# Side-chain swaps in a nanobody against a YdhG-like protein

The target, a YdhG-like domain-containing protein from Pseudooceanicola: MRSEATHIDDYLAELSAEQRDIVASLRHLVHAHLPQGWDETMNWGMISYDIPLEKSGKTYNGKPLMFAAIGAQKHHVGLYLCGLYCKADRKAAFEAAYTASGRKLDMGKSCLRIRHKDQIDPDSIAQALSAVTVEEFIEASRR

The starting nanobody: EVQLVESGGGVVQPGGSLRLSCVASRITISDKYMAWYRQTPGNQRDWLATIDPSGRTFYADSVKGRFTVSRDNAKNTVYLQMNSLRPEDTALYYCRDLKDDYWGQGTLVTVSS

The two are predicted to dock like this:
């Protein structure tokens, strides 16, 4: 069920201790590596890193573009790496680096799924988060 | 104006230790994600370590087990304890407030024999 929390601290309070630990591990990576131009907020029942409309202009659904997000699901925590849509060679490089780390890669189209904290490869995630600027992402969203 | 001021850099032999300090003014760091980065000439700044508001610490693989980030909220100060230093640790070291994107001016660490 999608969270109704409007504040991140309330969202974190809904999670198990293991989920909170995974979310904390992913949040710091977003803060450290995602190029500036976003607001951290609750959206879509997740912690969302949204580009404000003032910066992007009009969007396809009238709402801020989601640049990244972290959402706890029943069996995993998802990290949404929306910038990987913009550059196909970046997604392939991310998947190769993650596999080379020896950690299990569980990746959908743009969602990395983490079931346990030790599955997190900080270096590969840092590379993926920094793959495109806010400006590059906005431009790609207009295609 | 907000300032982050790093100190504690210097010249040390391989295998040595240094402790860096980052004193914040005009902001309170107790609710911040605070991080350490380093930069070598011609390269991007590399993330090394983060301490989150709850006191959890996170490390890049290259420094895990050798470096320790900590915080003293009463002194509004973040520390980086660097042990088992190697020549490749030679760099300019920066403190950063991740959310507000404030950076210090850096402190130089040189590891050479």
């Amino acid at each position: 069920m999608r969270s109704e929390a409007t504040h991140i601290d309330d969202y974190l309070a809904e999670l198990s201790a293991e989920q909170r630990d995974i979310v904390a591990s992913l949040r710091h990576l977003v803060h450290a590596h995602l190029p500036q131009g976003w607001d951290e907020t609750m959206n879509w029942g997740m912690i969302s890193y949204d580009i404000p409309l003032e910066k992007s202009g009009k969007t396809y659904n009238g709402k801020p573009l989601m640049f990244a997000a972290i959402g706890a699901q029943k069996h995993h925590v998802g990290l949404y790496l929306c910038g990987l849509y913009c550059k196909a060679d970046r997604k392939a490089a991310f998947e190769a680096a993650y596999t080379a780390s020896g950690r299990k890669l569980d990746m959908g189209k743009s969602c990395l799924r983490i079931r346990h904290k030790d599955q997190i490869d900080p270096d590969s995630i840092a590379q993926a988060l920094s793959a495109v600027t806010v400006e590059e992402f906005i431009e790609a969203s207009r295609r | 104006e907000v300032q982050l001021v790093e100190s504690g850099g210097g010249v040390v032999q391989p295998g040595g230790s240094l402790r860096l300090s980052c004193v914040a003014s005009r902001i309170t760091i107790s609710d911040k994600y605070m991080a350490w980065y380093r930069q070598t000439p011609g390269n991007q700044r590399d993330w090394l370590a983060t301490i989150d508001p709850s006191g959890r610490t996170f490390y890049a693989d290259s420094v895990k087990g050798r470096f320790t980030v900590s915080r003293d909220n009463a002194k509004n100060t973040v520390y980086l304890q660097m042990n088992s230093l190697r020549p490749e640790d030679t760099a300019l070291y920066y403190c950063r407030d991740l959310k507000d994107d404030y950076w210090g001016q850096g402190t130089l660490v040189t590891v050479s024999s």

Every structure and binding outcome here is computed rather than measured. Residues are numbered sequentially along each chain, not by an antibody scheme.

The site is largely helical, running from target D21 through A24, S25, R27, H28 and H31 to A32 and H33, with Q36 in a loop beyond. In the starting model, binder Y33 (CDR1), W47 (framework), T50 and F58 (both CDR2) surround target H28. Binder R56 (CDR2) pairs with target D21 at one end, and binder L98 (CDR3) covers target H31 and A32 at the other. Each candidate is built on and compared with the template, the best design so far.

## T50L/L98H

T50L/L98H is disfavored by the calculation. In the template, T50 rests against target H28, and L98 against target H31 and A32. The candidate cannot be placed reliably, so its contacts are unknown. Extra bulk at 50 or a more polar group at 98 could be responsible.

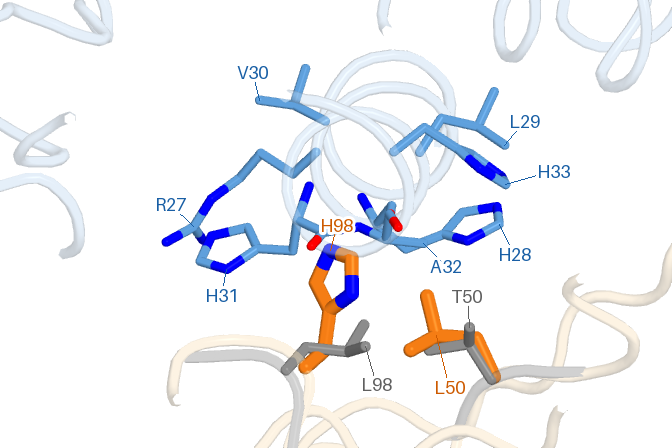
T50L/L98H overlaid on the template pose near target H28, H31 and A32, with old side chains gray, new ones orange and target residues blue. Dashes in these pictures mark polar contacts in a single prediction; the text follows the consensus of the predictions, so the two can differ.

## Y33R/R56K

With Y33R/R56K, predicted affinity decreases. Binder Y33 hydrogen-bonds to target R27, and binder R56 forms a salt bridge with target D21, but the candidate has no dependable model. Lysine keeps the charge at 56, whereas arginine at 33 may be repelled by target R27.

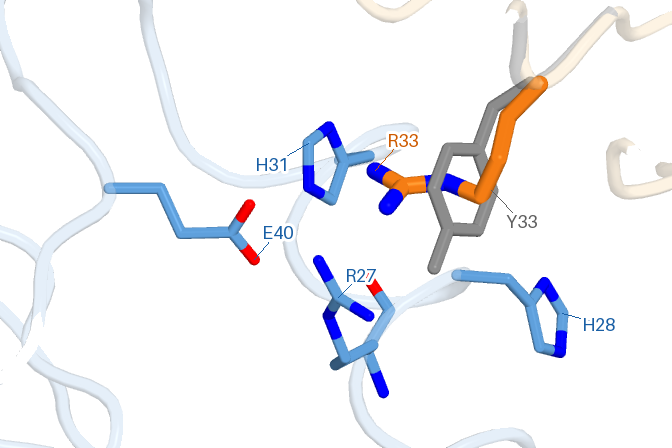
Y33R overlaid on the template pose beside target R27, H28 and H31.

## R56Y

R56Y is predicted to bind much more tightly and becomes the template. The salt bridge to target D21 gives way to a ring lying against target R20 and A24. Elsewhere, binder T50 and S54 gain hydrogen bonds to target H28 and D9, respectively, while binder Y37 loses its bond to the target A32 backbone. Exposed salt bridges often contribute little because water competes for both charges, so a broad aromatic contact may be worth more here.

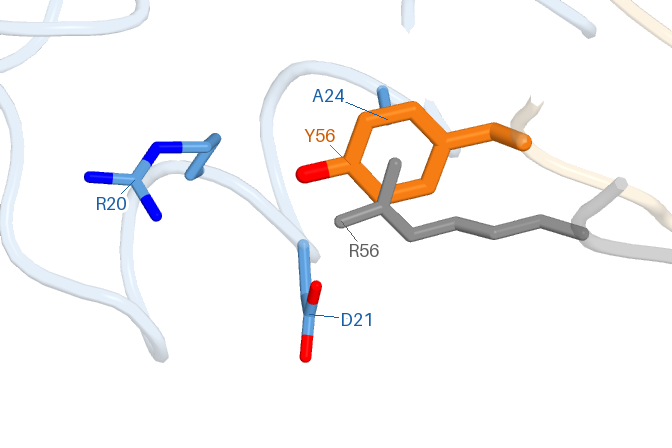
R56Y beside target R20, D21 and A24.

## T50V/Y56F

T50V/Y56F underperforms badly in silico, and no clear binding mode emerges. Each swap eliminates a hydroxyl. Valine cannot reproduce the hydrogen bond from T50 to target H28, and phenylalanine makes the ring beside target R20 and A24 less polar. Either loss could matter.

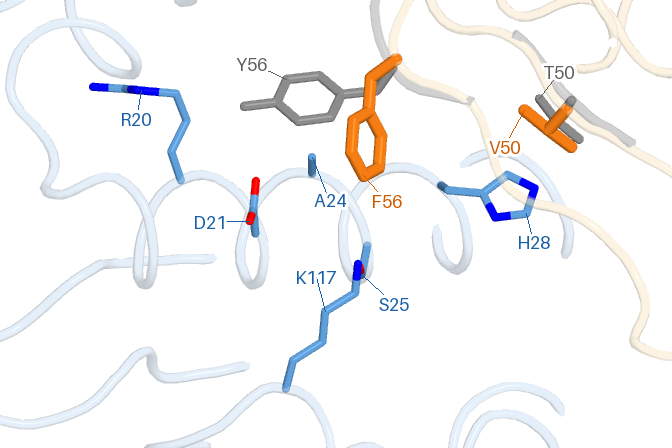
T50V/Y56F overlaid on the template pose near target R20, A24 and H28.

## F58Y/D101L

The predicted effect of F58Y/D101L is strongly negative. Binder F58 lies against target A24, S25 and H28, while binder D101 only grazes target Q36. The new hydroxyl may fit poorly against the helix, but the candidate's placement is too uncertain to tell.

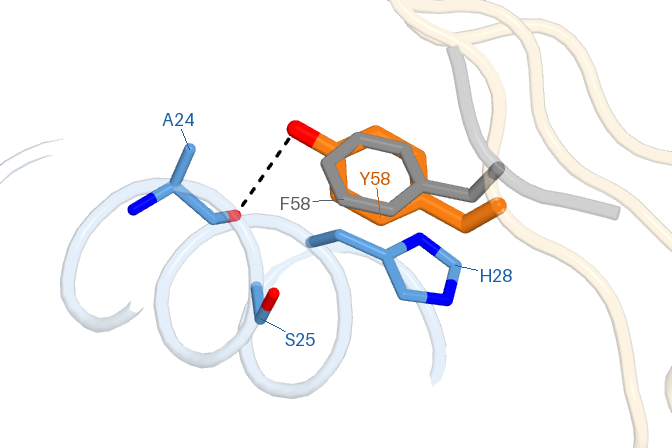
F58Y beside target A24, S25 and H28.

## T50L/D100H

Predicted affinity decreases sharply with T50L/D100H, which yields no trustworthy complex. Binder D100 has only a marginal contact with target Q36 to lose. Suspicion therefore falls on leucine at 50, which adds bulk and cannot hydrogen-bond to target H28, although the pair does not isolate it.

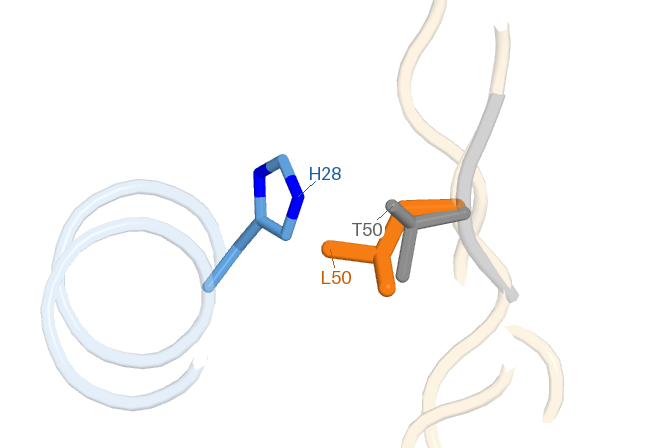
T50L overlaid on the template pose beside target H28.

## D31K/S54N

D31K/S54N is favored by the calculation, and both swaps join Y56 in the template. Binder S54 hydrogen-bonds to target D9, whereas the longer asparagine, with both a donor and an acceptor in its amide, bonds to target D9 and R27. That added link is a plausible cause. Binder position 31 makes no lasting contact before or after, but its charge reversal may also contribute.

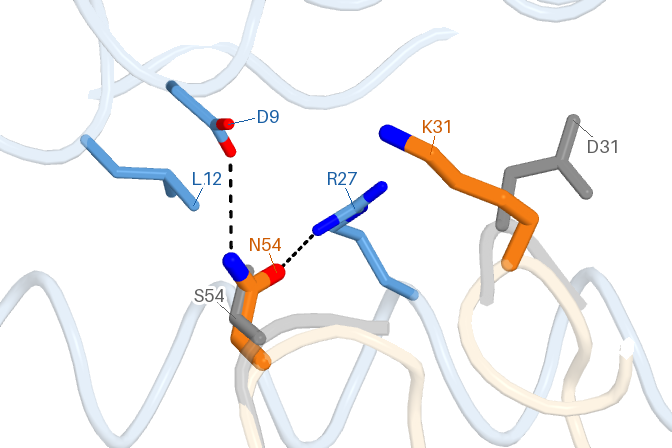
D31K/S54N with target D9, L12 and R27.

## T50H/K99S

T50H/K99S is predicted to bind far more weakly. In the template, T50 bonds to target H28, while K99 lies against target W38, bonds to its backbone, and uses its own backbone to bond to target Q36. The candidate's geometry is unresolved. Histidine may crowd the center of the site, and serine may be too short to reach target W38.

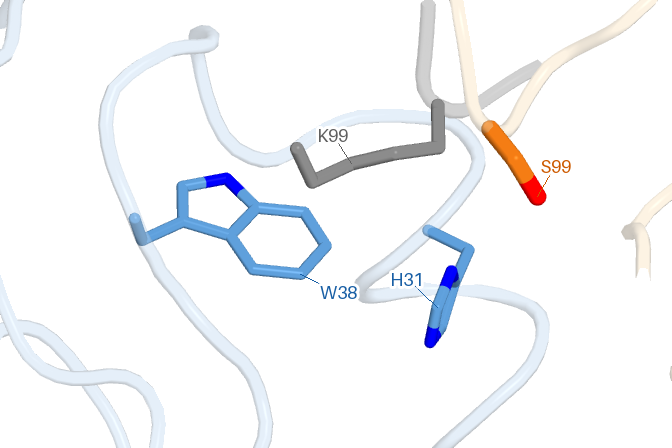
K99S overlaid on the template pose near target H31 and W38.

## Y56R

The reversion Y56R underperforms in silico. Tyrosine, which in this template touches target D21 and A24, is replaced by an arginine that restores the D21 salt bridge but sits near the positive target K117. Binder N54 also loses its bond to target R27. Repulsion and the lost bond may together outweigh the ion pair.

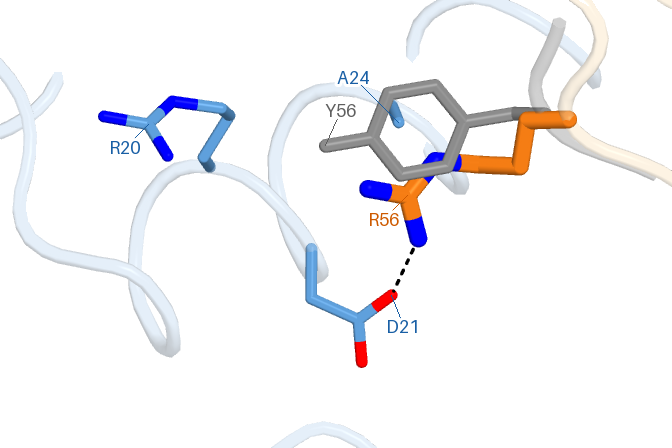
Y56R beside target R20, D21 and A24.

## F58Y/D101T

The calculation strongly disfavors F58Y/D101T. Binder Y58 gains a hydrogen bond to the target A24 backbone but no longer meets target S25, and binder Y56 loses contact with target D21. Binder T101 gives up a faint contact with target Q36. Both candidates containing F58Y fare poorly, suggesting that the hydroxyl disturbs the fit, though both also alter binder D101.

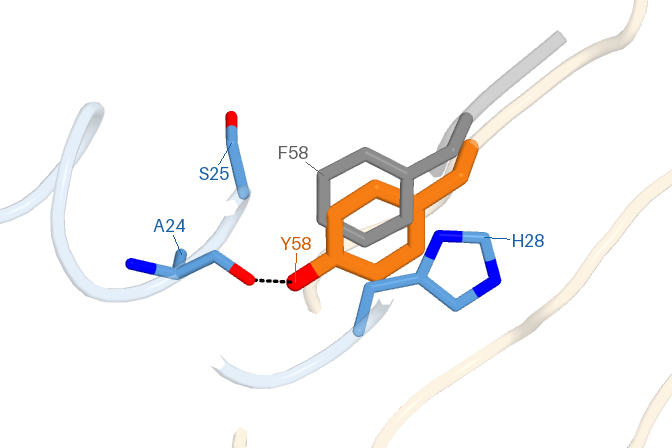
F58Y with target A24, S25 and H28.

## Y33E

Y33E has a large negative predicted effect. Glutamate hydrogen-bonds to target H28 and H31 but does not keep tyrosine's contacts with target R27, despite their opposite charges. The nanobody shifts, gaining framework contacts with target L29 and A32 while binder T50 and N54 lose their bonds to target H28 and D9. The cost of partly burying a carboxylate may exceed what the new bonds repay.

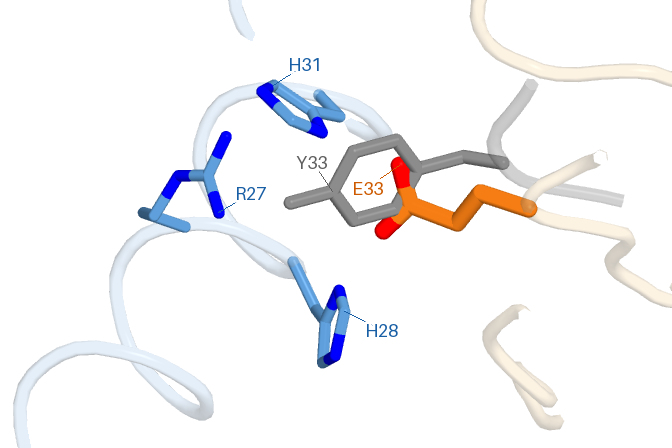
Y33E beside target R27, H28 and H31.

## D100N

D100N leaves predicted affinity about the same and is not kept. Aspartate only brushes target Q36, and asparagine makes no persistent contact, so this charge seems to matter little.

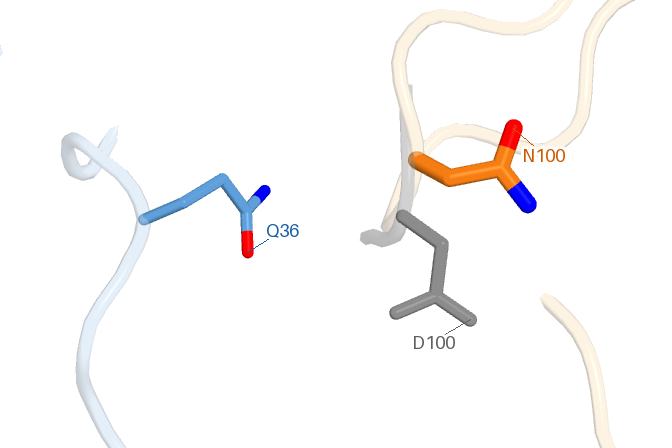
D100N near target Q36.

## Y33N/N54H

Y33N/N54H is heavily disfavored by the calculation, with no reliable docking arrangement. Both original residues hydrogen-bond to target R27. Asparagine at 33 offers much less surface to target H28 and H31, and histidine at 54 may not bridge target D9 and R27 as the amide does.

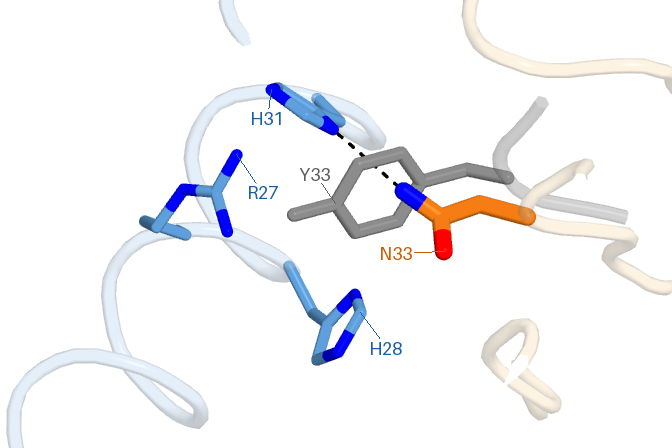
Y33N beside target R27, H28 and H31.

## N54D/L98K

For N54D/L98K, predicted affinity decreases steeply, and the new contacts cannot be assigned. Aspartate at 54 would face target D9 with a like charge and no side-chain donor. Lysine at 98 would put a charge where leucine covers target H31 and A32. Either mismatch could explain the result.

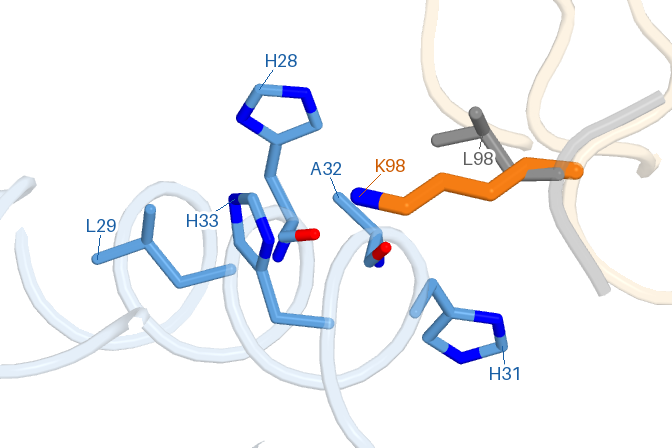
L98K overlaid on the template pose near target H31, A32 and H33.

## Y33L/R96E

Y33L/R96E underperforms by a wide margin in silico and finds no convincing orientation. Leucine cannot keep the hydrogen bond from binder Y33 to target R27. Binder R96 has no stable target contact in this template, but reversing its charge could disturb CDR3. The contacts do not settle which swap matters.

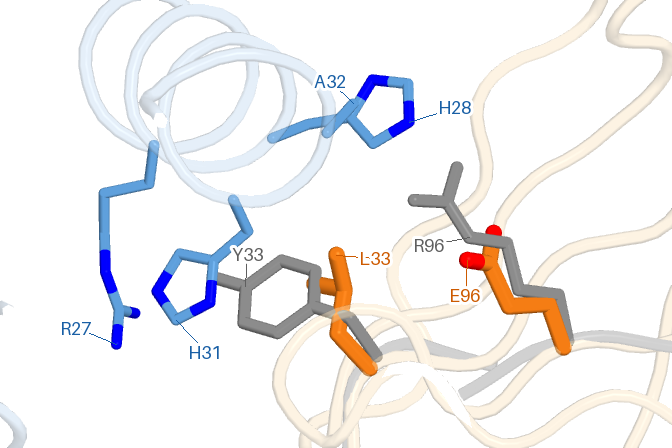
Y33L/R96E overlaid on the template pose near target R27, H28, H31 and A32.

## D101N

The predicted effect of D101N is neutral, and the template stands. Both side chains just reach target Q36, consistent with a peripheral position that does not need its charge.

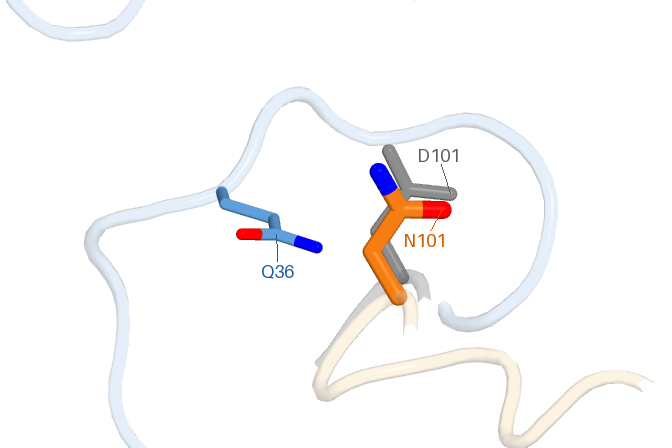
D101N near target Q36.

## Y33M/F58L

Y33M/F58L outperforms the template in silico, and both swaps are carried forward. Binder M33 keeps contact with target H28 and H31 but releases R27. Binder L58 holds target S25 and H28 and exchanges A24 for L29. In the framework, W47 moves from target H28 to L29 and A32, and Y37 regains its bond to the target A32 backbone. Binder T50 and N54 lose their hydrogen bonds to target H28 and R27, respectively.

Similar framework changes accompany Y33E, so they are unlikely to explain the gain alone. The two nonpolar side chains may simply fit the helix better, though their separate contributions are unknown.

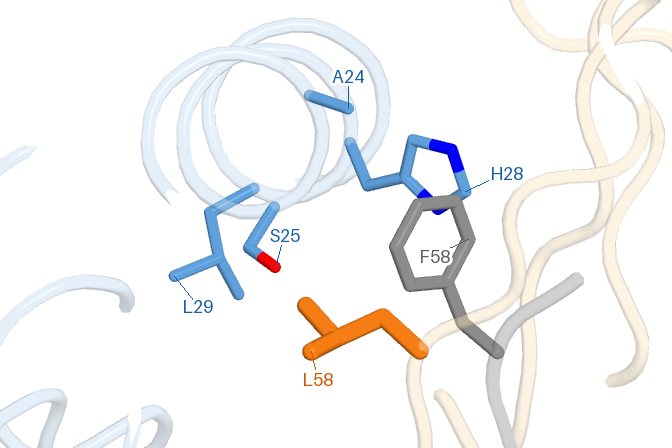
F58L beside target A24, S25, H28 and L29.

## L98S

L98S is predicted to bind much more weakly. Serine still touches target H31 but loses leucine's contact with target A32 and its backbone hydrogen bond to target Q36. Binder R96 gains bonds to the target backbone at H31 and A32, and binder K99 meets target H31, yet these apparently cannot replace leucine's nonpolar cover.

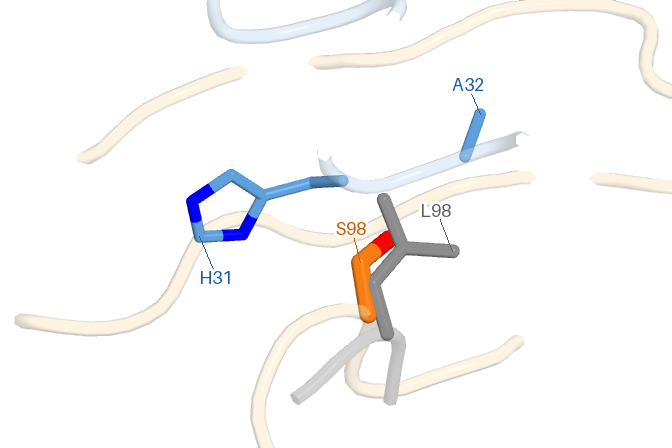
L98S beside target H31 and A32.

## D31K/Y33M/S54N/R56Y/F58L

The best design overall is the Y33M/F58L candidate, which also carries D31K, S54N and R56Y. Its interface is modelled with confidence, and it is predicted to bind far more tightly than the starting nanobody.

Its sequence: EVQLVESGGGVVQPGGSLRLSCVASRITISKKMMAWYRQTPGNQRDWLATIDPNGYTLYADSVKGRFTVSRDNAKNTVYLQMNSLRPEDTALYYCRDLKDDYWGQGTLVTVSS

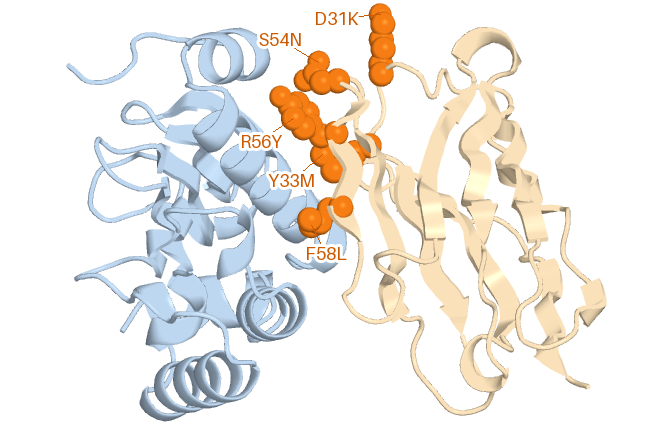
The whole final complex, with the target pale blue, the binder pale orange and side chains that differ from the start as orange spheres.

## What this target wants from a binder

The predictions favor uncharged, mostly nonpolar side chains along the helix around target H28. Single swaps give the clearest evidence: tyrosine is preferred to arginine at binder 56, against target R20, D21 and A24, and leucine to serine at binder 98, over target H31 and A32. Between them, binder M33 and L58 are favored as a pair, with framework W47 and Y37 meeting the target around A32.

Polar contacts flank this surface. Binder D52 hydrogen-bonds to target H28, and binder N54, favored together with K31, bonds to target D9. The small T50 is best retained, since every candidate replacing it is disfavored, though each carries a second swap. Binder 100 and 101 each tolerate asparagine without benefit.

The calculations argue against glutamate at binder 33 and, less directly, against arginine there, tyrosine at 58, aspartate at 54, histidine or lysine at 98, and serine at 99. On this target, an added salt bridge or hydrogen bond is no assurance of higher predicted affinity when it costs close contact with the helix.